# Substitutions in a minibinder against a DUF3144 protein

The target, a DUF3144 domain-containing protein from Gammaproteobacteria: MTAPKTDDDLYWDQVDAFLEQANNACDNADPGVVAAALLNAAARFNAFVVAHASLDKKEFADDVEGTTHFISGRFRDQLKAHMEDYRDHYAELIGTREHPEG

The starting minibinder, 92 residues long: MSEKSAKEIKKLLIEFEGSKNKEEGRKIVRKILKILNDVEFSKEQYKELLIFMAYLFSGFSLVSQIIKEGHFDKYAVRYAVKMYRRRKFRNQ

Modelled complex:
Amino acid sequence: MTAPKTDDDLYWDQVDAFLEQANNACDNADPGVVAAALLNAAARFNAFVVAHASLDKKEFADDVEGTTHFISGRFRDQLKAHMEDYRDHYAELIGTREHPEG
Amino acid sequence: MSEKSAKEIKKLLIEFEGSKNKEEGRKIVRKILKILNDVEFSKEQYKELLIFMAYLFSGFSLVSQIIKEGHFDKYAVRYAVKMYRRRKFRNQ
């Protein structure tokens, strides 16, 4: 009998699954459109999770602005870190030739 | 002043973890959310509360993820408390 996955294990498995799905979608759609769709889906699902966890409409409504700033701040920091990672390791991550051979 | 309130929130979090039913838990969380609404805490105090929650509520990886991300404010703590309330009584 194997030990069950932790919540942390499930989190990273889910991140990988979403990335795999997005990469697969790019085979048949513009990557820019796939990225836009992911952003919209993330926004919609995060709003649902917060609403579902709220006791009632009043509790949810009172926290909309502050919770939106909290969640969007997390995303902004994550995006910035990944953009800087691509900047700093461009050749390794994209696989392009940086300079003429020679 | 805010140190006394932060200690009270920690006490209430312990009481919440030990609560036996949904109605008891709701009353405790209401007290926590009221303190978070009424008292201004420092960023370091919000971080300490989140770390306390991560240790108190083992297996609640959401809080650990929030801590790694470094967003320590009132809404990070309110978010974590509400998500744990939902998780604790999801089968009732």

The site is mostly helical. The target offers nonpolar surface at V49, V50, A53 and F70, acidic side chains at D7, D8, E59, D63 and D77, and a positive charge at R74. The binder meets it mainly with helices 4 and 5 and the loop between them.

All structures and binding effects here are computed, not measured. Each mutant is made from the baseline, the best design so far, and compared with it. Substitutions are always in the binder.

## R87M

What does R87M do to the interaction with the target?

Result: Nothing notable; the predicted interaction holds. Binder R87, in helix 5, forms a salt bridge with target D7, whereas methionine finds no lasting contact. That bridge appears dispensable. The starting design remains the baseline.

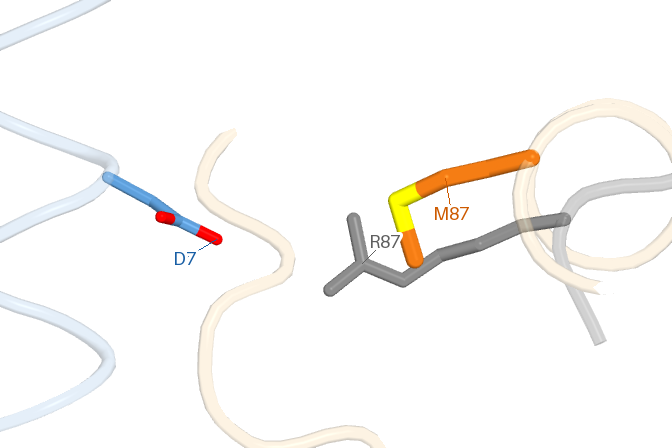
R87M beside target D7, with the old side chain gray, the new one orange and target residues blue. The close-ups each come from a single predicted structure, whose polar contacts are dashed; some don't hold up in repeat predictions, and the text doesn't count them.

## Q65S and A76M

Which binds more strongly, the Q65S and A76M mutant or the baseline?

Result: The baseline, by a wide predicted margin. Binder Q65 in helix 4 rests against target Y11, and A76 in helix 5 against target F70. The mutant cannot be placed reliably on the target. Serine may be too short or methionine too bulky, but their effects cannot be separated.

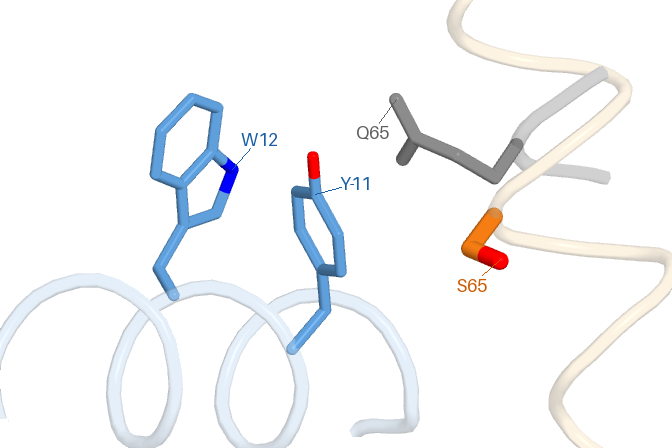
Q65S with target Y11 and W12.

## R78Q

Would R78Q be a gain or a loss for binding?

Result: A predicted loss. Neutral glutamine gives up the salt bridge from helix 5 to target D63. Binder Y79 also loses target V50 and binder K82 stops packing against target E59, while binder Y75 picks up target H69. These shifts do not establish what causes the loss.

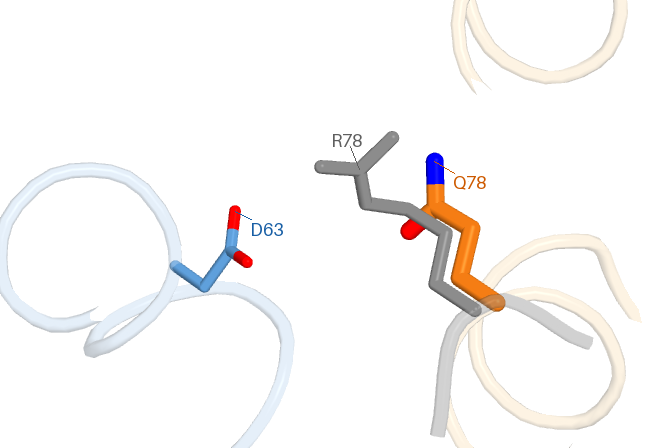
R78Q with target D63.

## H71N and R85I

How do H71N and R85I together affect the interaction?

Result: They loosen it greatly in the model. Binder H71, in the loop, lies against target F70, G73 and R74 and hydrogen-bonds to target D77 and the G73 backbone; asparagine only grazes F70. In helix 5, isoleucine loses R85's salt bridge to target E59 and its hydrogen bond to the target A53 backbone. Either substitution could be responsible, and new contacts from binder helix 2 do not compensate.

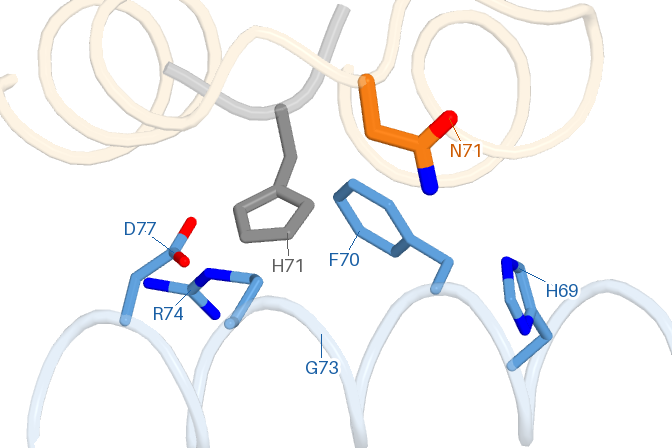
H71N with target F70, G73, R74 and D77.

## L33G and R78A

How does the mutant with L33G and R78A rank against the baseline?

Result: They look equivalent in predicted binding. Glycine removes a marginal contact between helix 2 and target E59, and alanine removes the bridge to target D63. Binder Y79 and K82 lose the same packing as in R78Q. The R78 bridge therefore seems inessential, at least alongside L33G, and the lost contacts do not explain why glutamine fares worse. The baseline stays.

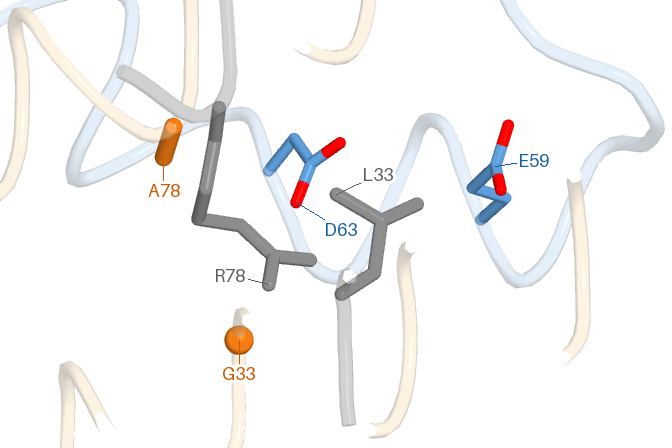
R78A and L33G with target E59 and D63.

## L33Y and E69K

Would L33Y with E69K be a gain or a loss?

Result: A large predicted loss. Binder E69, in helix 4, pairs with target R74 and hydrogen-bonds to target Q78. Lysine would put like charges together, a plausible reason why no trustworthy complex emerges. The bulky tyrosine at binder position 33 could also contribute.

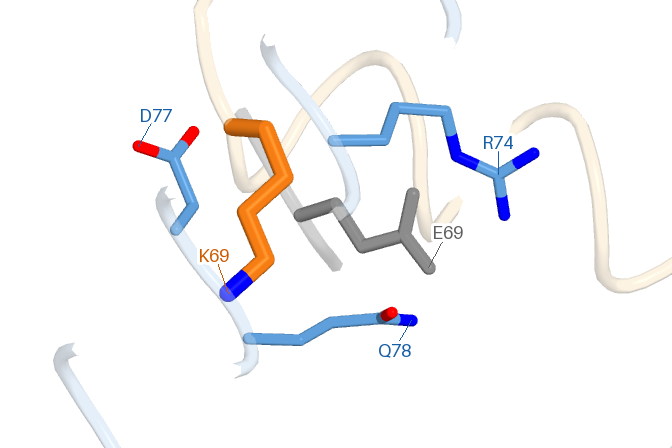
E69K with target R74, D77 and Q78.

## L33T and R85Q

What do L33T and R85Q do to the interaction?

Result: They are predicted to loosen it severely. Binder L33 only brushes target E59, while binder R85 holds both that residue and the target A53 backbone. Losing arginine's charge and reach is a reasonable suspect, but the mutant's placement is uncertain and neither substitution is isolated.

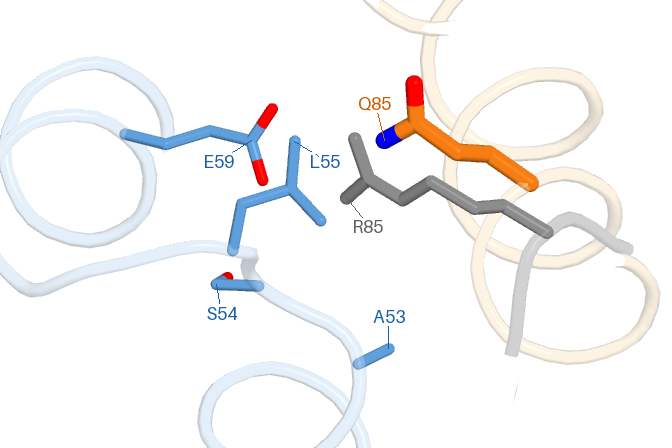
R85Q with target A53, S54, L55 and E59.

## R78F and R87V

Which binds more strongly, the baseline or the mutant with R78F and R87V?

Result: The baseline is computed to be far stronger. Helix 5 loses the arginines that pair with target D63 and D7, and no dependable binding mode remains. Each arginine is replaced without penalty in an earlier mutant, so the trouble may lie in losing both or in these particular replacements.

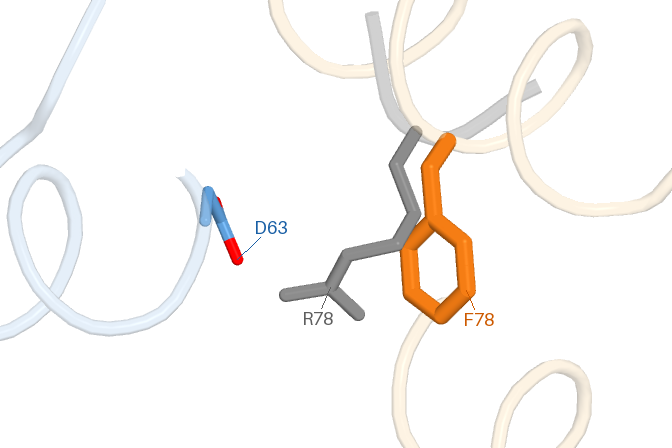
R78F with target D63.

## Y79N

Is Y79N a gain or a loss for binding?

Result: A large loss in predicted binding. Binder Y79, in helix 5, spans target V50 and F70. Asparagine keeps only F70, and a new hydrogen bond from binder Q65 to target D8 does not make up the difference. A small polar side chain probably covers this hydrophobic patch poorly.

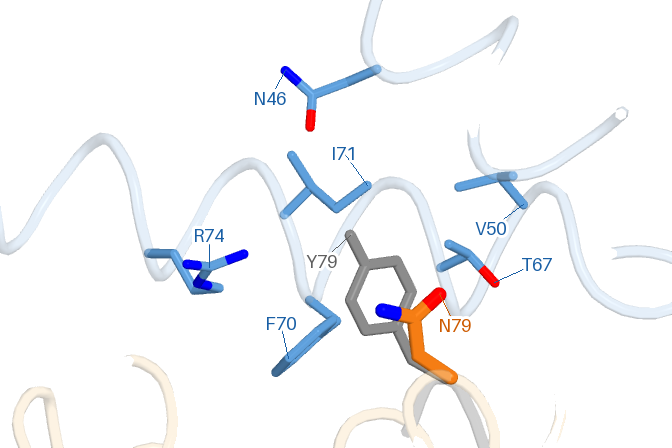
Y79N with target V50, F70 and nearby residues.

## Y79N and R85Q

What happens to the interaction when Y79N comes with R85Q?

Result: The modelled interaction loosens sharply. Binder N79 again misses target V50, and binder Q85 trades arginine's polar bonds for faint contact with target A53 and L55. Since Y79N alone produces a large loss, this says little about R85Q.

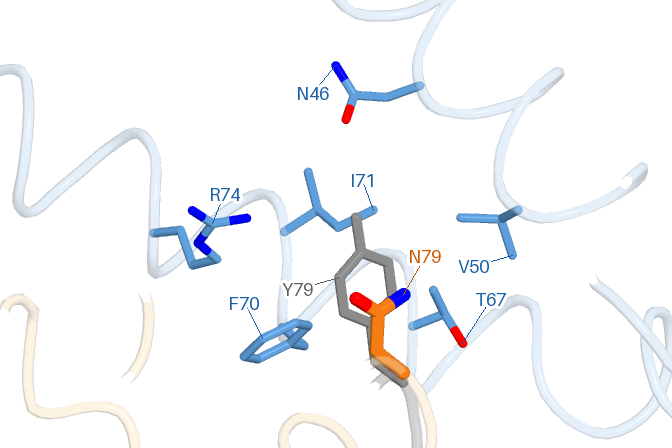
Y79N in the double mutant, with target V50, T67, F70 and I71.

## Y79D

How does Y79D rank against the baseline?

Result: The baseline is expected to bind much more strongly. The mutant yields no credible docked arrangement. Aspartate removes the ring that covers target V50 and F70 and would bring a charge to that nonpolar surface. Together with Y79N, this suggests a need for hydrophobic bulk.

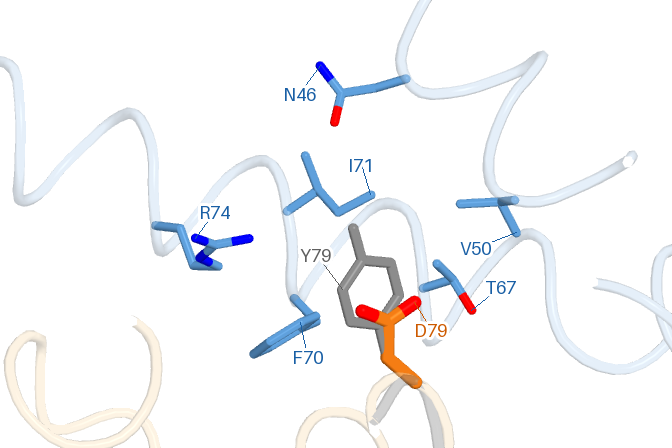
Y79D with target N46, V50, F70 and R74.

## S64R

Would S64R be a gain or a loss?

Result: A predicted gain. Binder S64, in helix 4, has no stable partner, but the longer, positive arginine reaches target D7 and forms a salt bridge. This likely accounts for the improvement, even though binder M83 loses contact with target A53. S64R is carried forward in the new baseline.

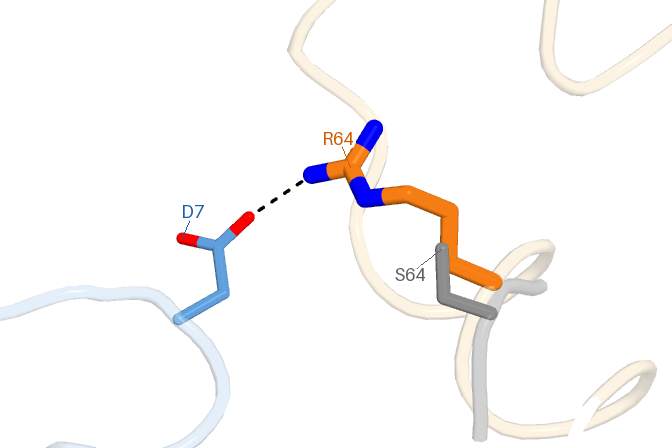
S64R with target D7.

## K7E and M83L

What do K7E and M83L do to the interaction?

Result: They tighten the predicted interaction. Binder position 7, in helix 1, makes no persistent target contact before or after. In helix 5, M83 touches target V49, while leucine touches both V49 and A53; elsewhere, binder H71 loses its hydrogen bond to the target G73 backbone. Branched leucine may fit the nonpolar surface better, though K7E could also matter. Both substitutions join the baseline.

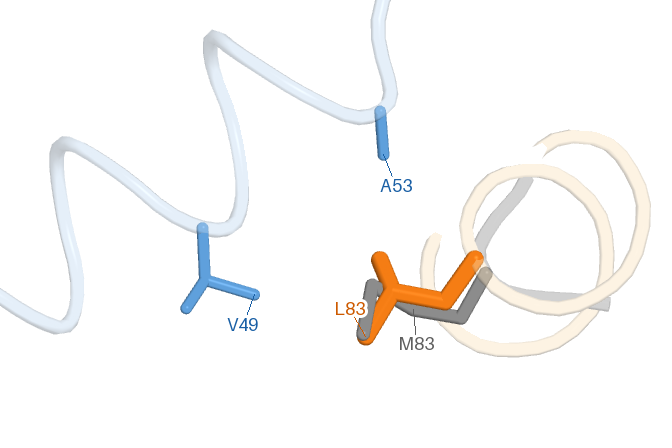
M83L with target V49 and A53.

## H71Y and R86A

Which binds more strongly, the H71Y and R86A mutant or the baseline?

Result: The baseline, according to the prediction. Tyrosine keeps the loop against target F70, G73 and R74, but touches target D77 without histidine's hydrogen bond. In helix 5, alanine retains target A53 while losing R86's packing and hydrogen bond with target H52. This pair alone cannot show which change matters.

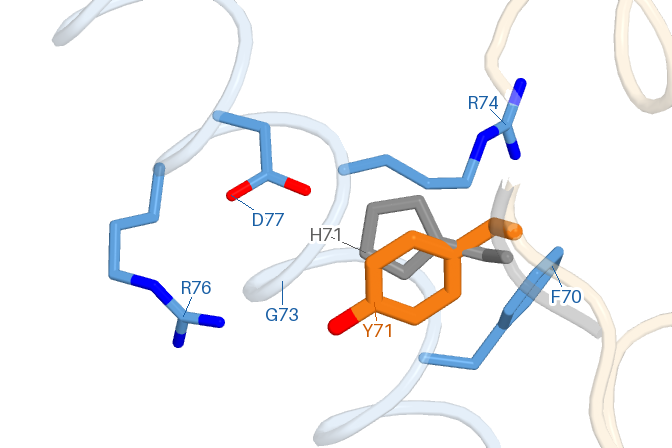
H71Y with target F70, G73, R74, R76 and D77.

## H71Y

Is H71Y alone a gain or a loss?

Result: Neither one, as modelled. The new ring preserves packing with target F70, G73 and R74, and the hydrogen bond to target D77 disappears without evident cost. This points to R86A as the likely source of the preceding loss. The baseline keeps H71.

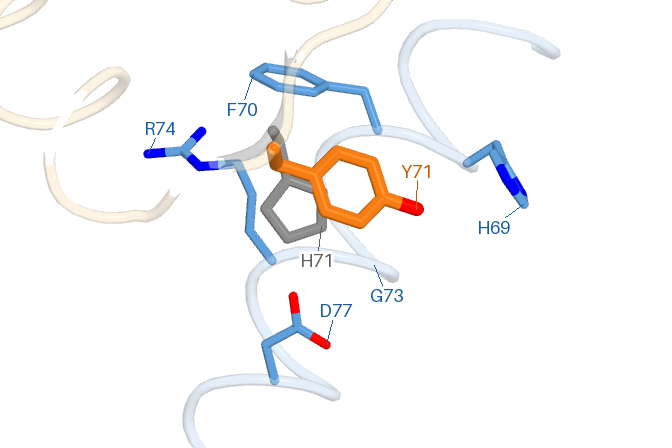
H71Y with target H69, F70, G73, R74 and D77.

## V39T

How does V39T affect the interaction?

Result: It loosens the computed interaction. Neither valine nor the more polar threonine engages the target from this binder loop. Elsewhere, binder helix 2 gains contacts with target L55, and binder R85 loses its bridge to target E59. The effect may be indirect; no local contact explains it.

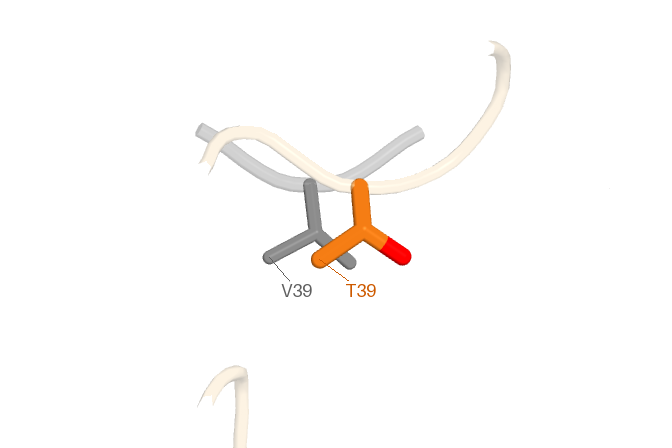
V39T, with no target residue near enough to draw.

## V29L

How does V29L rank against the baseline?

Result: The baseline is predicted to bind more strongly. Unlike valine, leucine reaches from helix 2 to target L55, and binder R26, R30 and L33 gain contacts there too. Meanwhile, binder K68 loses a salt bridge to target D8, and binder L83 and R85 lose their hold on target A53. The added packing may pull the binder away from more useful contacts.

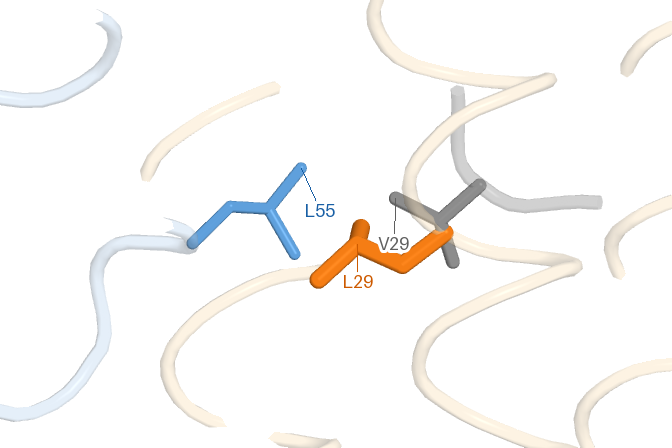
V29L with target L55.

## H71Y and R86N

Would H71Y with R86N be a gain or a loss?

Result: A predicted loss. Binder Y71 keeps the loop's packing and hydrogen-bonds to target H69 instead of D77. Binder N86 touches target A53 but, like alanine, misses target H52. Because H71Y alone is neutral, the loss probably comes from shortening R86.

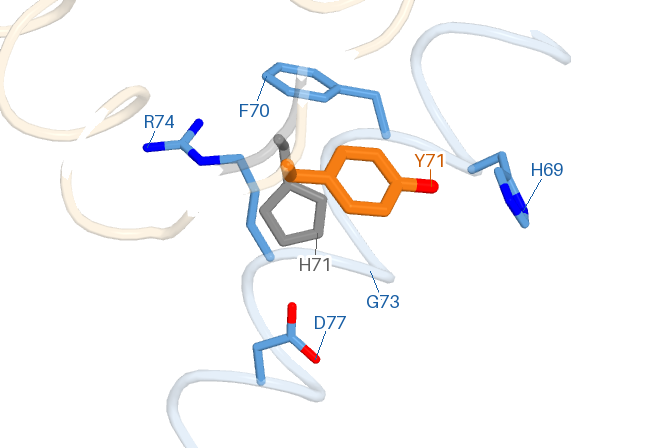
H71Y in the mutant with R86N, beside target H69, F70, G73, R74 and D77.

## What this target wants from a binder

The best design carries K7E, S64R and M83L, and is predicted to bind better than the start, with a confidently modelled interface.

Its sequence: MSEKSAEEIKKLLIEFEGSKNKEEGRKIVRKILKILNDVEFSKEQYKELLIFMAYLFSGFSLVRQIIKEGHFDKYAVRYAVKLYRRRKFRNQ

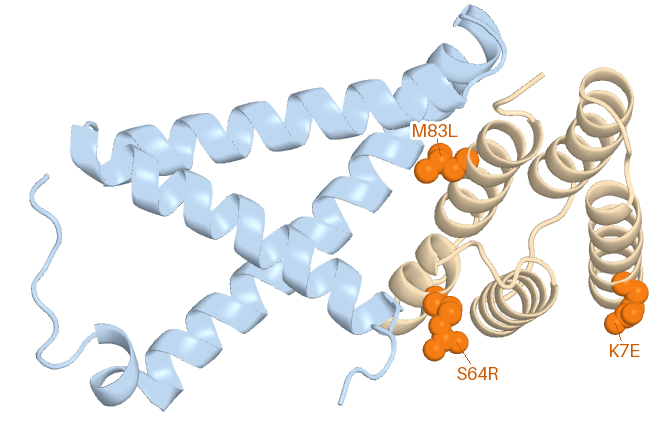
The whole final complex, with the target pale blue, the binder pale orange and side chains that differ from the start as orange spheres.

The predictions favor hydrophobic packing backed by complementary charges. Binder position 79 is the clearest case: tyrosine covers target V50 and F70, and small polar or acidic replacements fare far worse. Leucine at binder position 83, tested only with K7E, suits target V49 and A53. At binder position 71, either histidine or tyrosine supplies a ring against target F70, G73 and R74.

Among polar contacts, they favor binder R64 near target D7, although that bridge does not persist in the final model, and binder R86 reaching target H52. Paired substitutions give less direct support for binder R85 facing target E59, binder E69 facing target R74, and keeping binder Q65 and the small A76. Binder Y75 and K82 contact target D63 but are untested.

Binder R87 appears replaceable, and R78 gives mixed results. The predictions argue against replacing both with hydrophobic residues, shrinking Y79 or R86, and gaining helix 2 contact with target L55 at the expense of the contacts made by helix 5.